Engineer: The target is gamma-glutamyl-gamma-aminobutyrate hydrolase PuuD.

Target sequence: MRIGISQRVEVVASYGEHRDCLDQQWFRFLEAQGFTPVPIPNSLSNLNEWLASTGIEGLILSGGNDLTHLPDSINTSAERDETERTLLSLARERGWPVIGVCRGLQMMNVWLGGQLTPVSGHTAVRHAVTPTEQTNSWFRPYQDVNSFHNWGISPEGLVAELIPQLLSPEGDIEAYVHRSLPWAGIMWHPEREAPFTERDKQLFNCIFRGTPCKH

Starting minibinder: GYYGYGEGSDYDYDEADFKKLYEKFLEILEKFKKLFGRIRDDDFYDAMKDVARNLSAKNAEKFVEYLKKNGADEEDIEIVEEHREAKARRARR

Folding the sequences together gives this model.
Amino acid sequence: MRIGISQRVEVVASYGEHRDCLDQQWFRFLEAQGFTPVPIPNSLSNLNEWLASTGIEGLILSGGNDLTHLPDSINTSAERDETERTLLSLARERGWPVIGVCRGLQMMNVWLGGQLTPVSGHTAVRHAVTPTEQTNSWFRPYQDVNSFHNWGISPEGLVAELIPQLLSPEGDIEAYVHRSLPWAGIMWHPEREAPFTERDKQLFNCIFRGTPCKH
Amino acid sequence: GYYGYGEGSDYDYDEADFKKLYEKFLEILEKFKKLFGRIRDDDFYDAMKDVARNLSAKNAEKFVEYLKKNGADEEDIEIVEEHREAKARRARR
């Protein structure tokens, strides 16, 4: 199964070159599960035609870069934001499964009209997560996750189409699913676990392959 | 809607408070270095934002003075200044 994955943008300070970048651990994580990762460029003028030529059947929105509309944002890319908005529109039209990771979870909520809130103490830590009354069986195995973010989603900032699955100790959203689309958001980074966890692998297989996660 | 709207604390930070903030910043950077084998530009910004986000513009100015006095490099100082400027812009709304 071919899965498109969005990339962060880095600017080379010495001469201003814009580079699309992705943690190599994404390729290891996806290849180990038999997925074919397809990095998506941020600079295409006809993304729809490019996607048709690649045979992508699902989408990951990766982490990195702050969203451009955030008041404290410094590390941003307008091209990435526009690419990801277009990807979400096309994924909805095509019925593609989508997983938003960290920034990707934030982008999906904002794209649907939701809000973000600043958070502190969630960078380079692990913290507990707790289920909600609506938590799917595939999220129930989670007890803690890694954390590398400065923006979160409060329950008040989450759009009605997104159903909370896991909460932080402060009550912020750590995972959600879309009520009708095969879309999930997670605030943690599966690609940063050492070793990769079986629960993260099962989550990705459930979303992208429709594999039963209830065991 | 307005993103992440919040007001800075009126609490007046002292030198011991700023020492704790800077020690926390360095601790976060060490975790990024262990994870990635280096400190990336994003990691540097993320670490400083995590420790400085709740500072008022006034306390951020004092933190800059602390950093200069204690030999922090110019990059650390610039990040705190950028945060202070962003906070001041938001407060004018």

All structures and outcomes here are computed predictions, with nothing measured in a lab.

What happens with binder mutations K49S and H83I?

Analyst: The design ranks better and becomes the parent. The start has no reliable pose for comparison. Now I83, in binder helix 4, packs against target I74, while S49, in helix 2, only grazes target I74 and N150. Pairing hydrophobic side chains plausibly helps, but neither mutation is isolated.

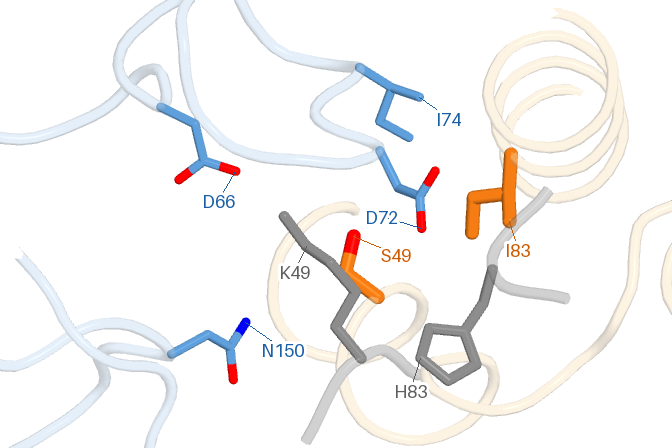
K49S and H83I near target D66, D72, I74 and N150, with old side chains gray, new ones orange and target residues blue. The close-ups each come from a single predicted structure, whose polar contacts are dashed; the text goes by what most predictions agree on, which may be fewer bonds.

Engineer: What about R40L with E78K?

Analyst: That is a large predicted loss, with no dependable pose. Leucine cannot keep the salt bridges from binder loop residue R40 to target D23 and E191. Binder E78, in helix 4, only brushes target A13, but its charge reversal could also matter.

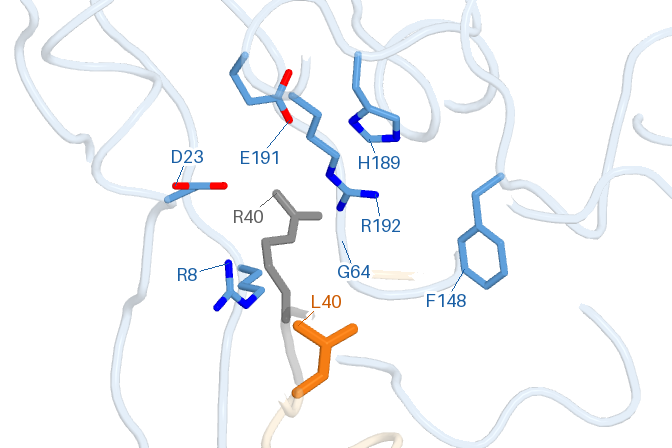
R40L beside target R8, D23, E191 and R192.

Engineer: And R40S alone?

Analyst: It is predicted to be tolerated, ranking about level, so the parent stays. Serine gives up the salt bridges and just skims target R192, while binder R90 gains contact with target P71. Removing a positive charge near target R8 and R192 may offset the loss.

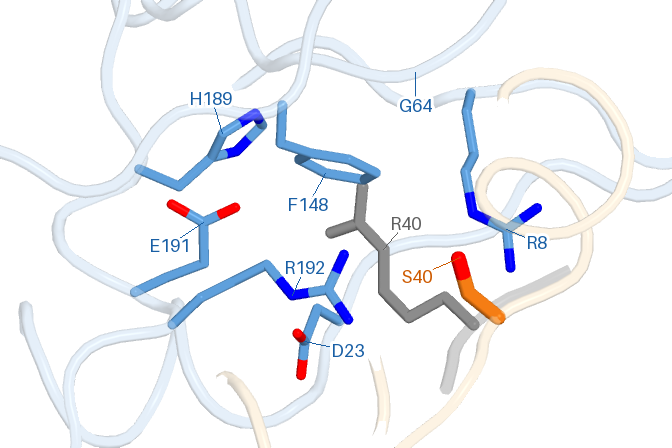
R40S beside target R8, D23, E191 and R192.

Engineer: How does A86D fare in helix 4?

Analyst: It ranks far worse, and the pose becomes uncertain. Binder A86 rests against target D72, so a short acidic side chain may be held too close to a like charge.

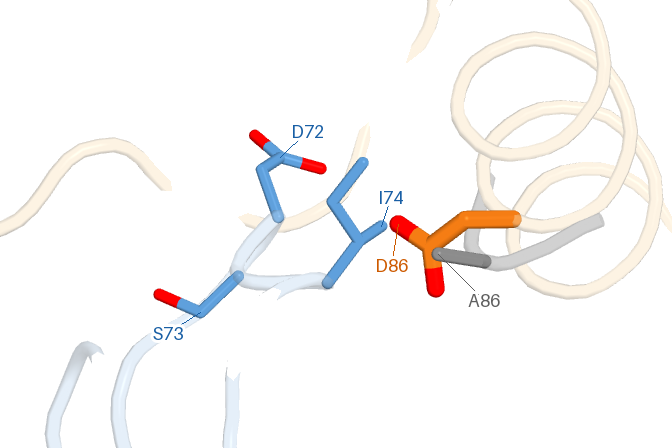
A86D with target D72, S73 and I74.

Engineer: What do R38Y and I83L do together?

Analyst: They come out ahead in the prediction, and both carry forward. In the binder loop, R38 forms a salt bridge with target D23 but lies near the positive target R192. Tyrosine touches both lightly, without that repulsion. Binder L83 keeps the packing on target I74. Elsewhere, binder F32 gains target T123, and binder R40 loses its bridge to target E191. The credit cannot be divided.

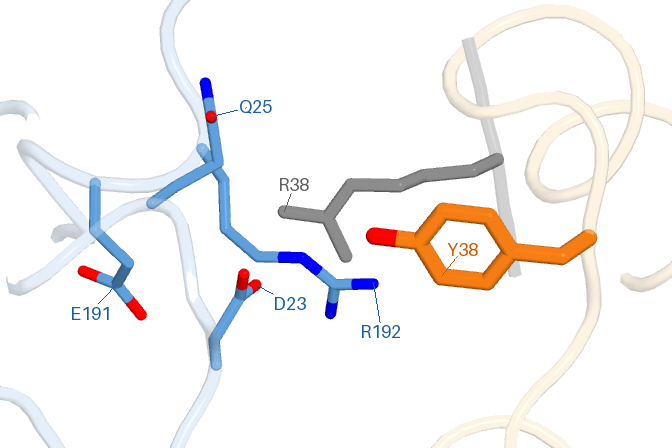
R38Y near target D23, Q25, E191 and R192.

Engineer: Next, D42E with A86E?

Analyst: The pair is predicted to be neutral, leaving the parent in place. In binder helix 2, E42 keeps the salt bridge to target R8 but loses the hydrogen bond to target N75. Binder E86 packs on target D72 and I74, so charge alone cannot explain A86D. Perhaps the longer glutamate can steer its charge away, though the parent differs too.

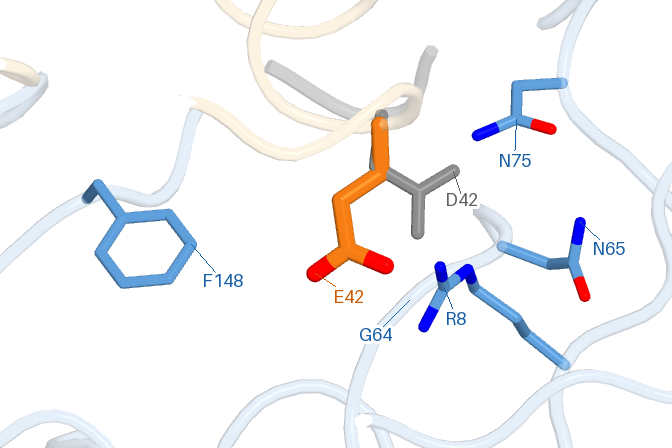
D42E with target R8, G64, N65 and N75.

Engineer: How about F36Y and A86H?

Analyst: They come out far behind, without a credible pose. F36, in binder helix 1, packs on target F148 and R192, where an added hydroxyl may fit poorly. Histidine could instead crowd target D72. Either mutation might be responsible.

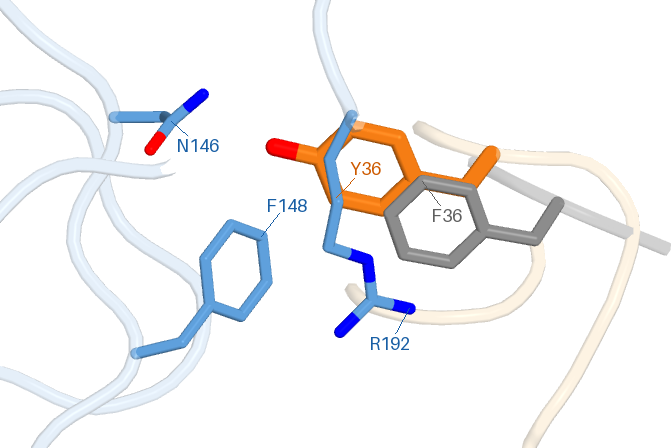
F36Y with target N146, F148 and R192.

Engineer: What is the effect of R53Q?

Analyst: It is predicted to impair binding severely. Binder loop residue R53 packs on target P118 and N150 and hydrogen bonds to the backbone of target V119 and N150. The shorter, neutral glutamine probably cannot span that site, and no clear pose remains.

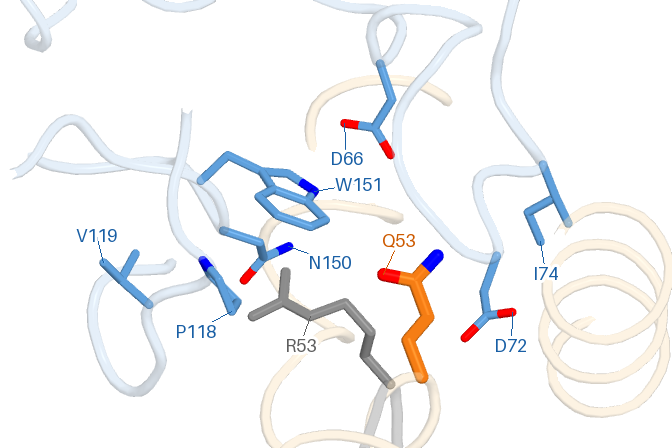
R53Q overlaid on the parent's pose, near target P118, V119 and N150.

Engineer: And R40H with R90Q?

Analyst: This design ranks far worse and has no settled pose. Binder R40 forms a salt bridge with target D23, as R90, in binder helix 4, does with target D72. Both replacements are largely uncharged, so either lost pairing could matter.

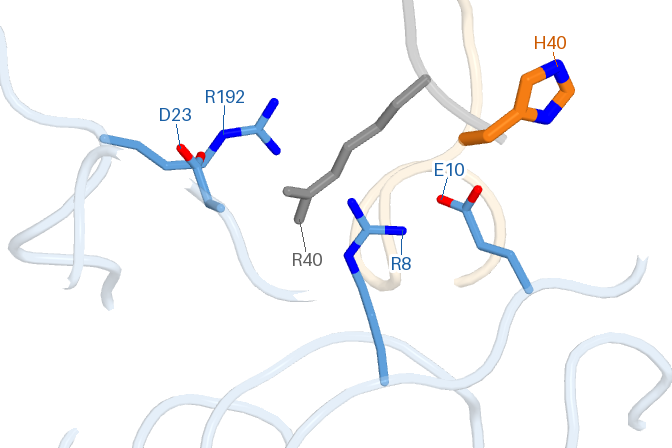
R40H overlaid on the parent's pose, near target R8, D23 and R192.

Engineer: What does D43N do?

Analyst: It brings a large predicted loss, and the pose becomes unreliable. D43, in binder helix 2, forms a salt bridge with target R192. Asparagine is similar in size but neutral, which suggests the charge is what counts.

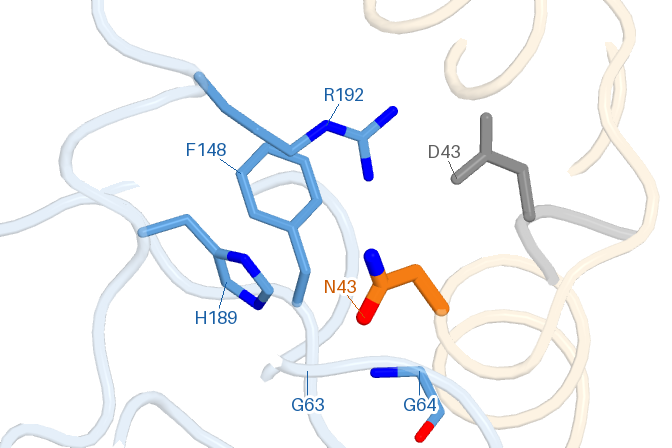
D43N overlaid on the parent's pose, near target F148, H189 and R192.

Engineer: How does R40N compare?

Analyst: It is predicted to be very damaging, with no trustworthy pose. Asparagine cannot form a salt bridge with target D23. R40S is tolerated in a parent where binder R38 also pairs with that aspartate, so with Y38 in place, R40 may have no backup.

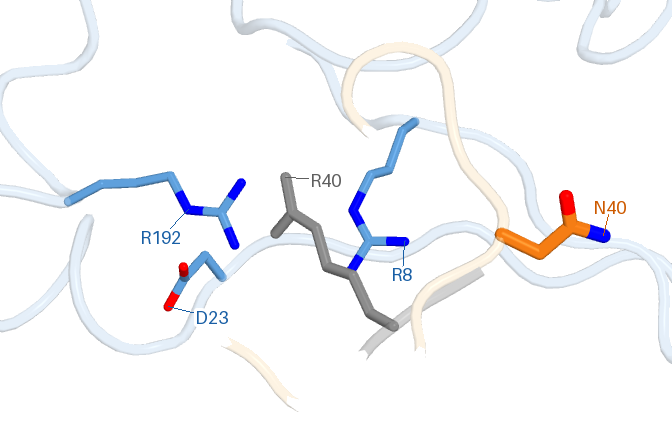
R40N overlaid on the parent's pose, near target R8, D23 and R192.

Engineer: What about Y38F with D43T?

Analyst: The design falls far behind in the prediction, its pose unresolved. Binder Y38, which grazes target D23 and R192, loses its hydroxyl, and position 43 loses the charge that pairs with target R192. Given D43N, the latter could suffice, leaving Y38F's effect unknown.

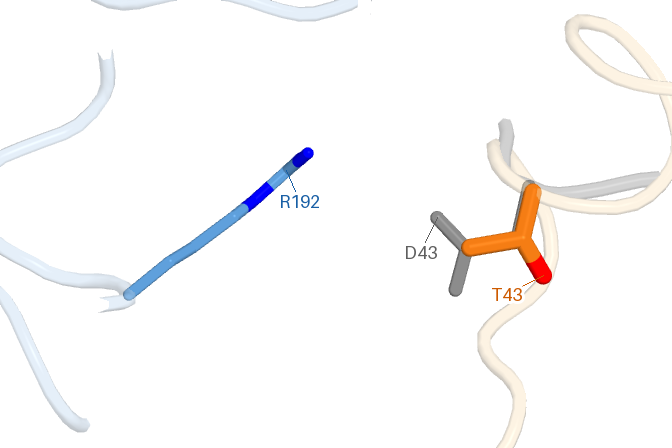
D43T beside target R192.

Engineer: And K87Y?

Analyst: It ranks much worse. K87, in binder helix 4, packs against target D72 and forms a salt bridge with it. A bulky, neutral ring seems a poor partner for that acid, and no firm pose emerges.

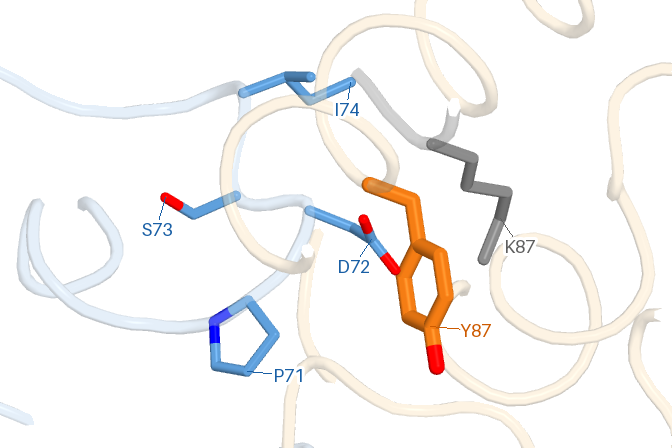
K87Y overlaid on the parent's pose, near target P71, D72 and I74.

Engineer: What comes of R40L with D42S?

Analyst: They are predicted to impair binding heavily, leaving the pose in doubt. They remove the charges that pair binder R40 with target D23 and binder D42 with target R8. Serine may also miss the hydrogen bond to target N75. Their effects cannot be separated.

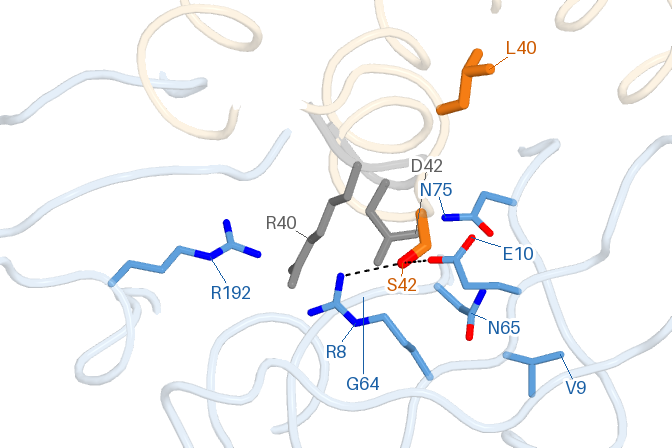
D42S and R40L near target R8, N75 and R192.

Engineer: How does D50Y do?

Analyst: It gives a large predicted gain and becomes the parent. D50, in binder helix 2, touches target T123 and hydrogen bonds to the backbone of target G121. Tyrosine gives up that bond but packs on both T123 and target F148, a surface that likely suits an aromatic ring. The pose also shifts: binder Y2 gains a hydrogen bond to target H69 and packing on target L70 and P71, while binder F32 leaves target T123 and A124. That rearrangement may contribute.

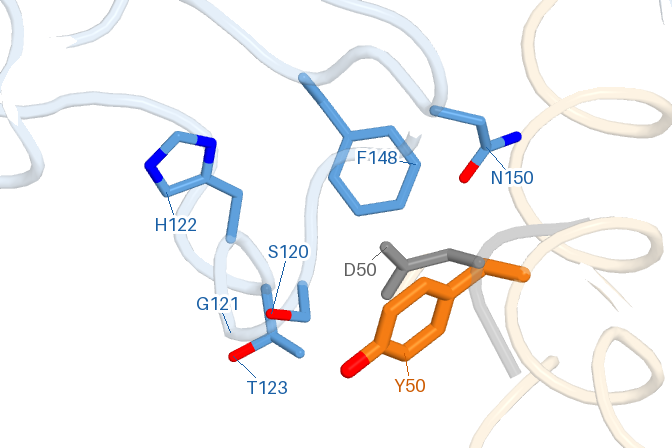
D50Y with target G121, T123, F148 and N150.

Engineer: And Y5F with A86G?

Analyst: The design ranks worse, so the parent stays. Binder loop residue Y5 packs on target P71, P118 and W151, whereas phenylalanine holds no lasting contact, and binder Y2 loses its hold on target H69, L70 and P71. Binder G86 hardly reaches target D72. The missing hydroxyl or a glycine-loosened helix could be the cause.

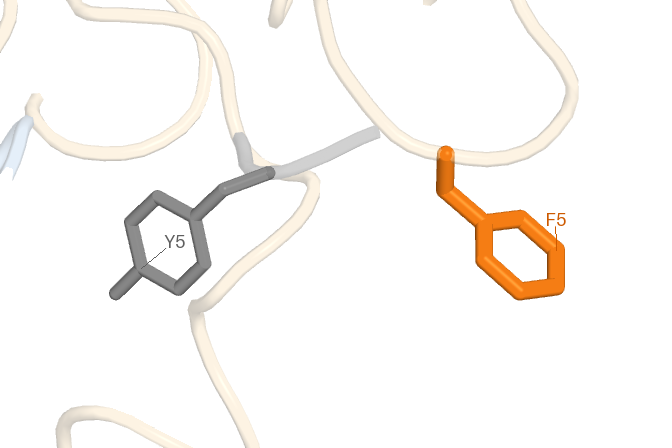
Y5F with the old binder laid onto the new pose, and no target residue near enough to draw.

Engineer: Which design is best overall?

Analyst: The one carrying R38Y, K49S, D50Y and H83L. It ranks far better than the start and has a confidently predicted interface.

Final sequence: GYYGYGEGSDYDYDEADFKKLYEKFLEILEKFKKLFGYIRDDDFYDAMSYVARNLSAKNAEKFVEYLKKNGADEEDIEIVEELREAKARRARR

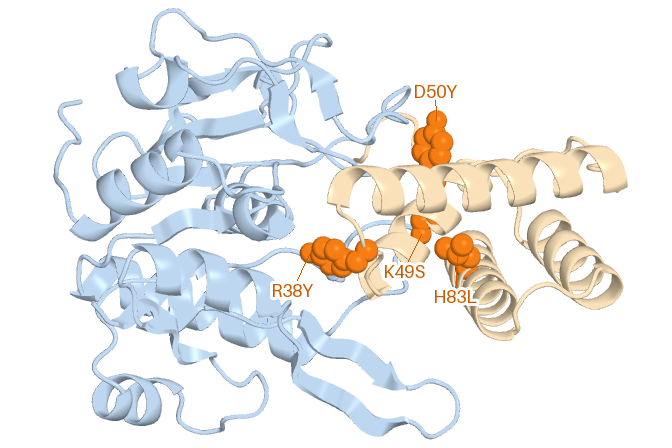
The final complex, with the target pale blue, the binder pale orange and side chains that differ from the start as orange spheres.

Engineer: What does this target want from a binder?

Analyst: The predictions favor matched charges alongside aromatic packing. On the charged side, that means binder acids at 42 and 43 for target R8 and R192, R40 for target D23 and E191, and K87 and R90 for target D72. Binder Y38 ends up hydrogen bonding to target D23 and R192.

For packing, they favor binder Y50 against target T123 and F148, with I28 and F32 also on that phenylalanine and F36 on target N146 and R192. Binder Y2 and Y5 cover target P71 and W151, and an aliphatic residue at binder 83 meets target I74.

They argue against neutralizing binder D43, replacing K87 with tyrosine, putting aspartate at 86, or dropping R40 once R38 is gone. Binder R53 is also worth keeping, though that evidence predates the pose shift and it is not among the final contacts.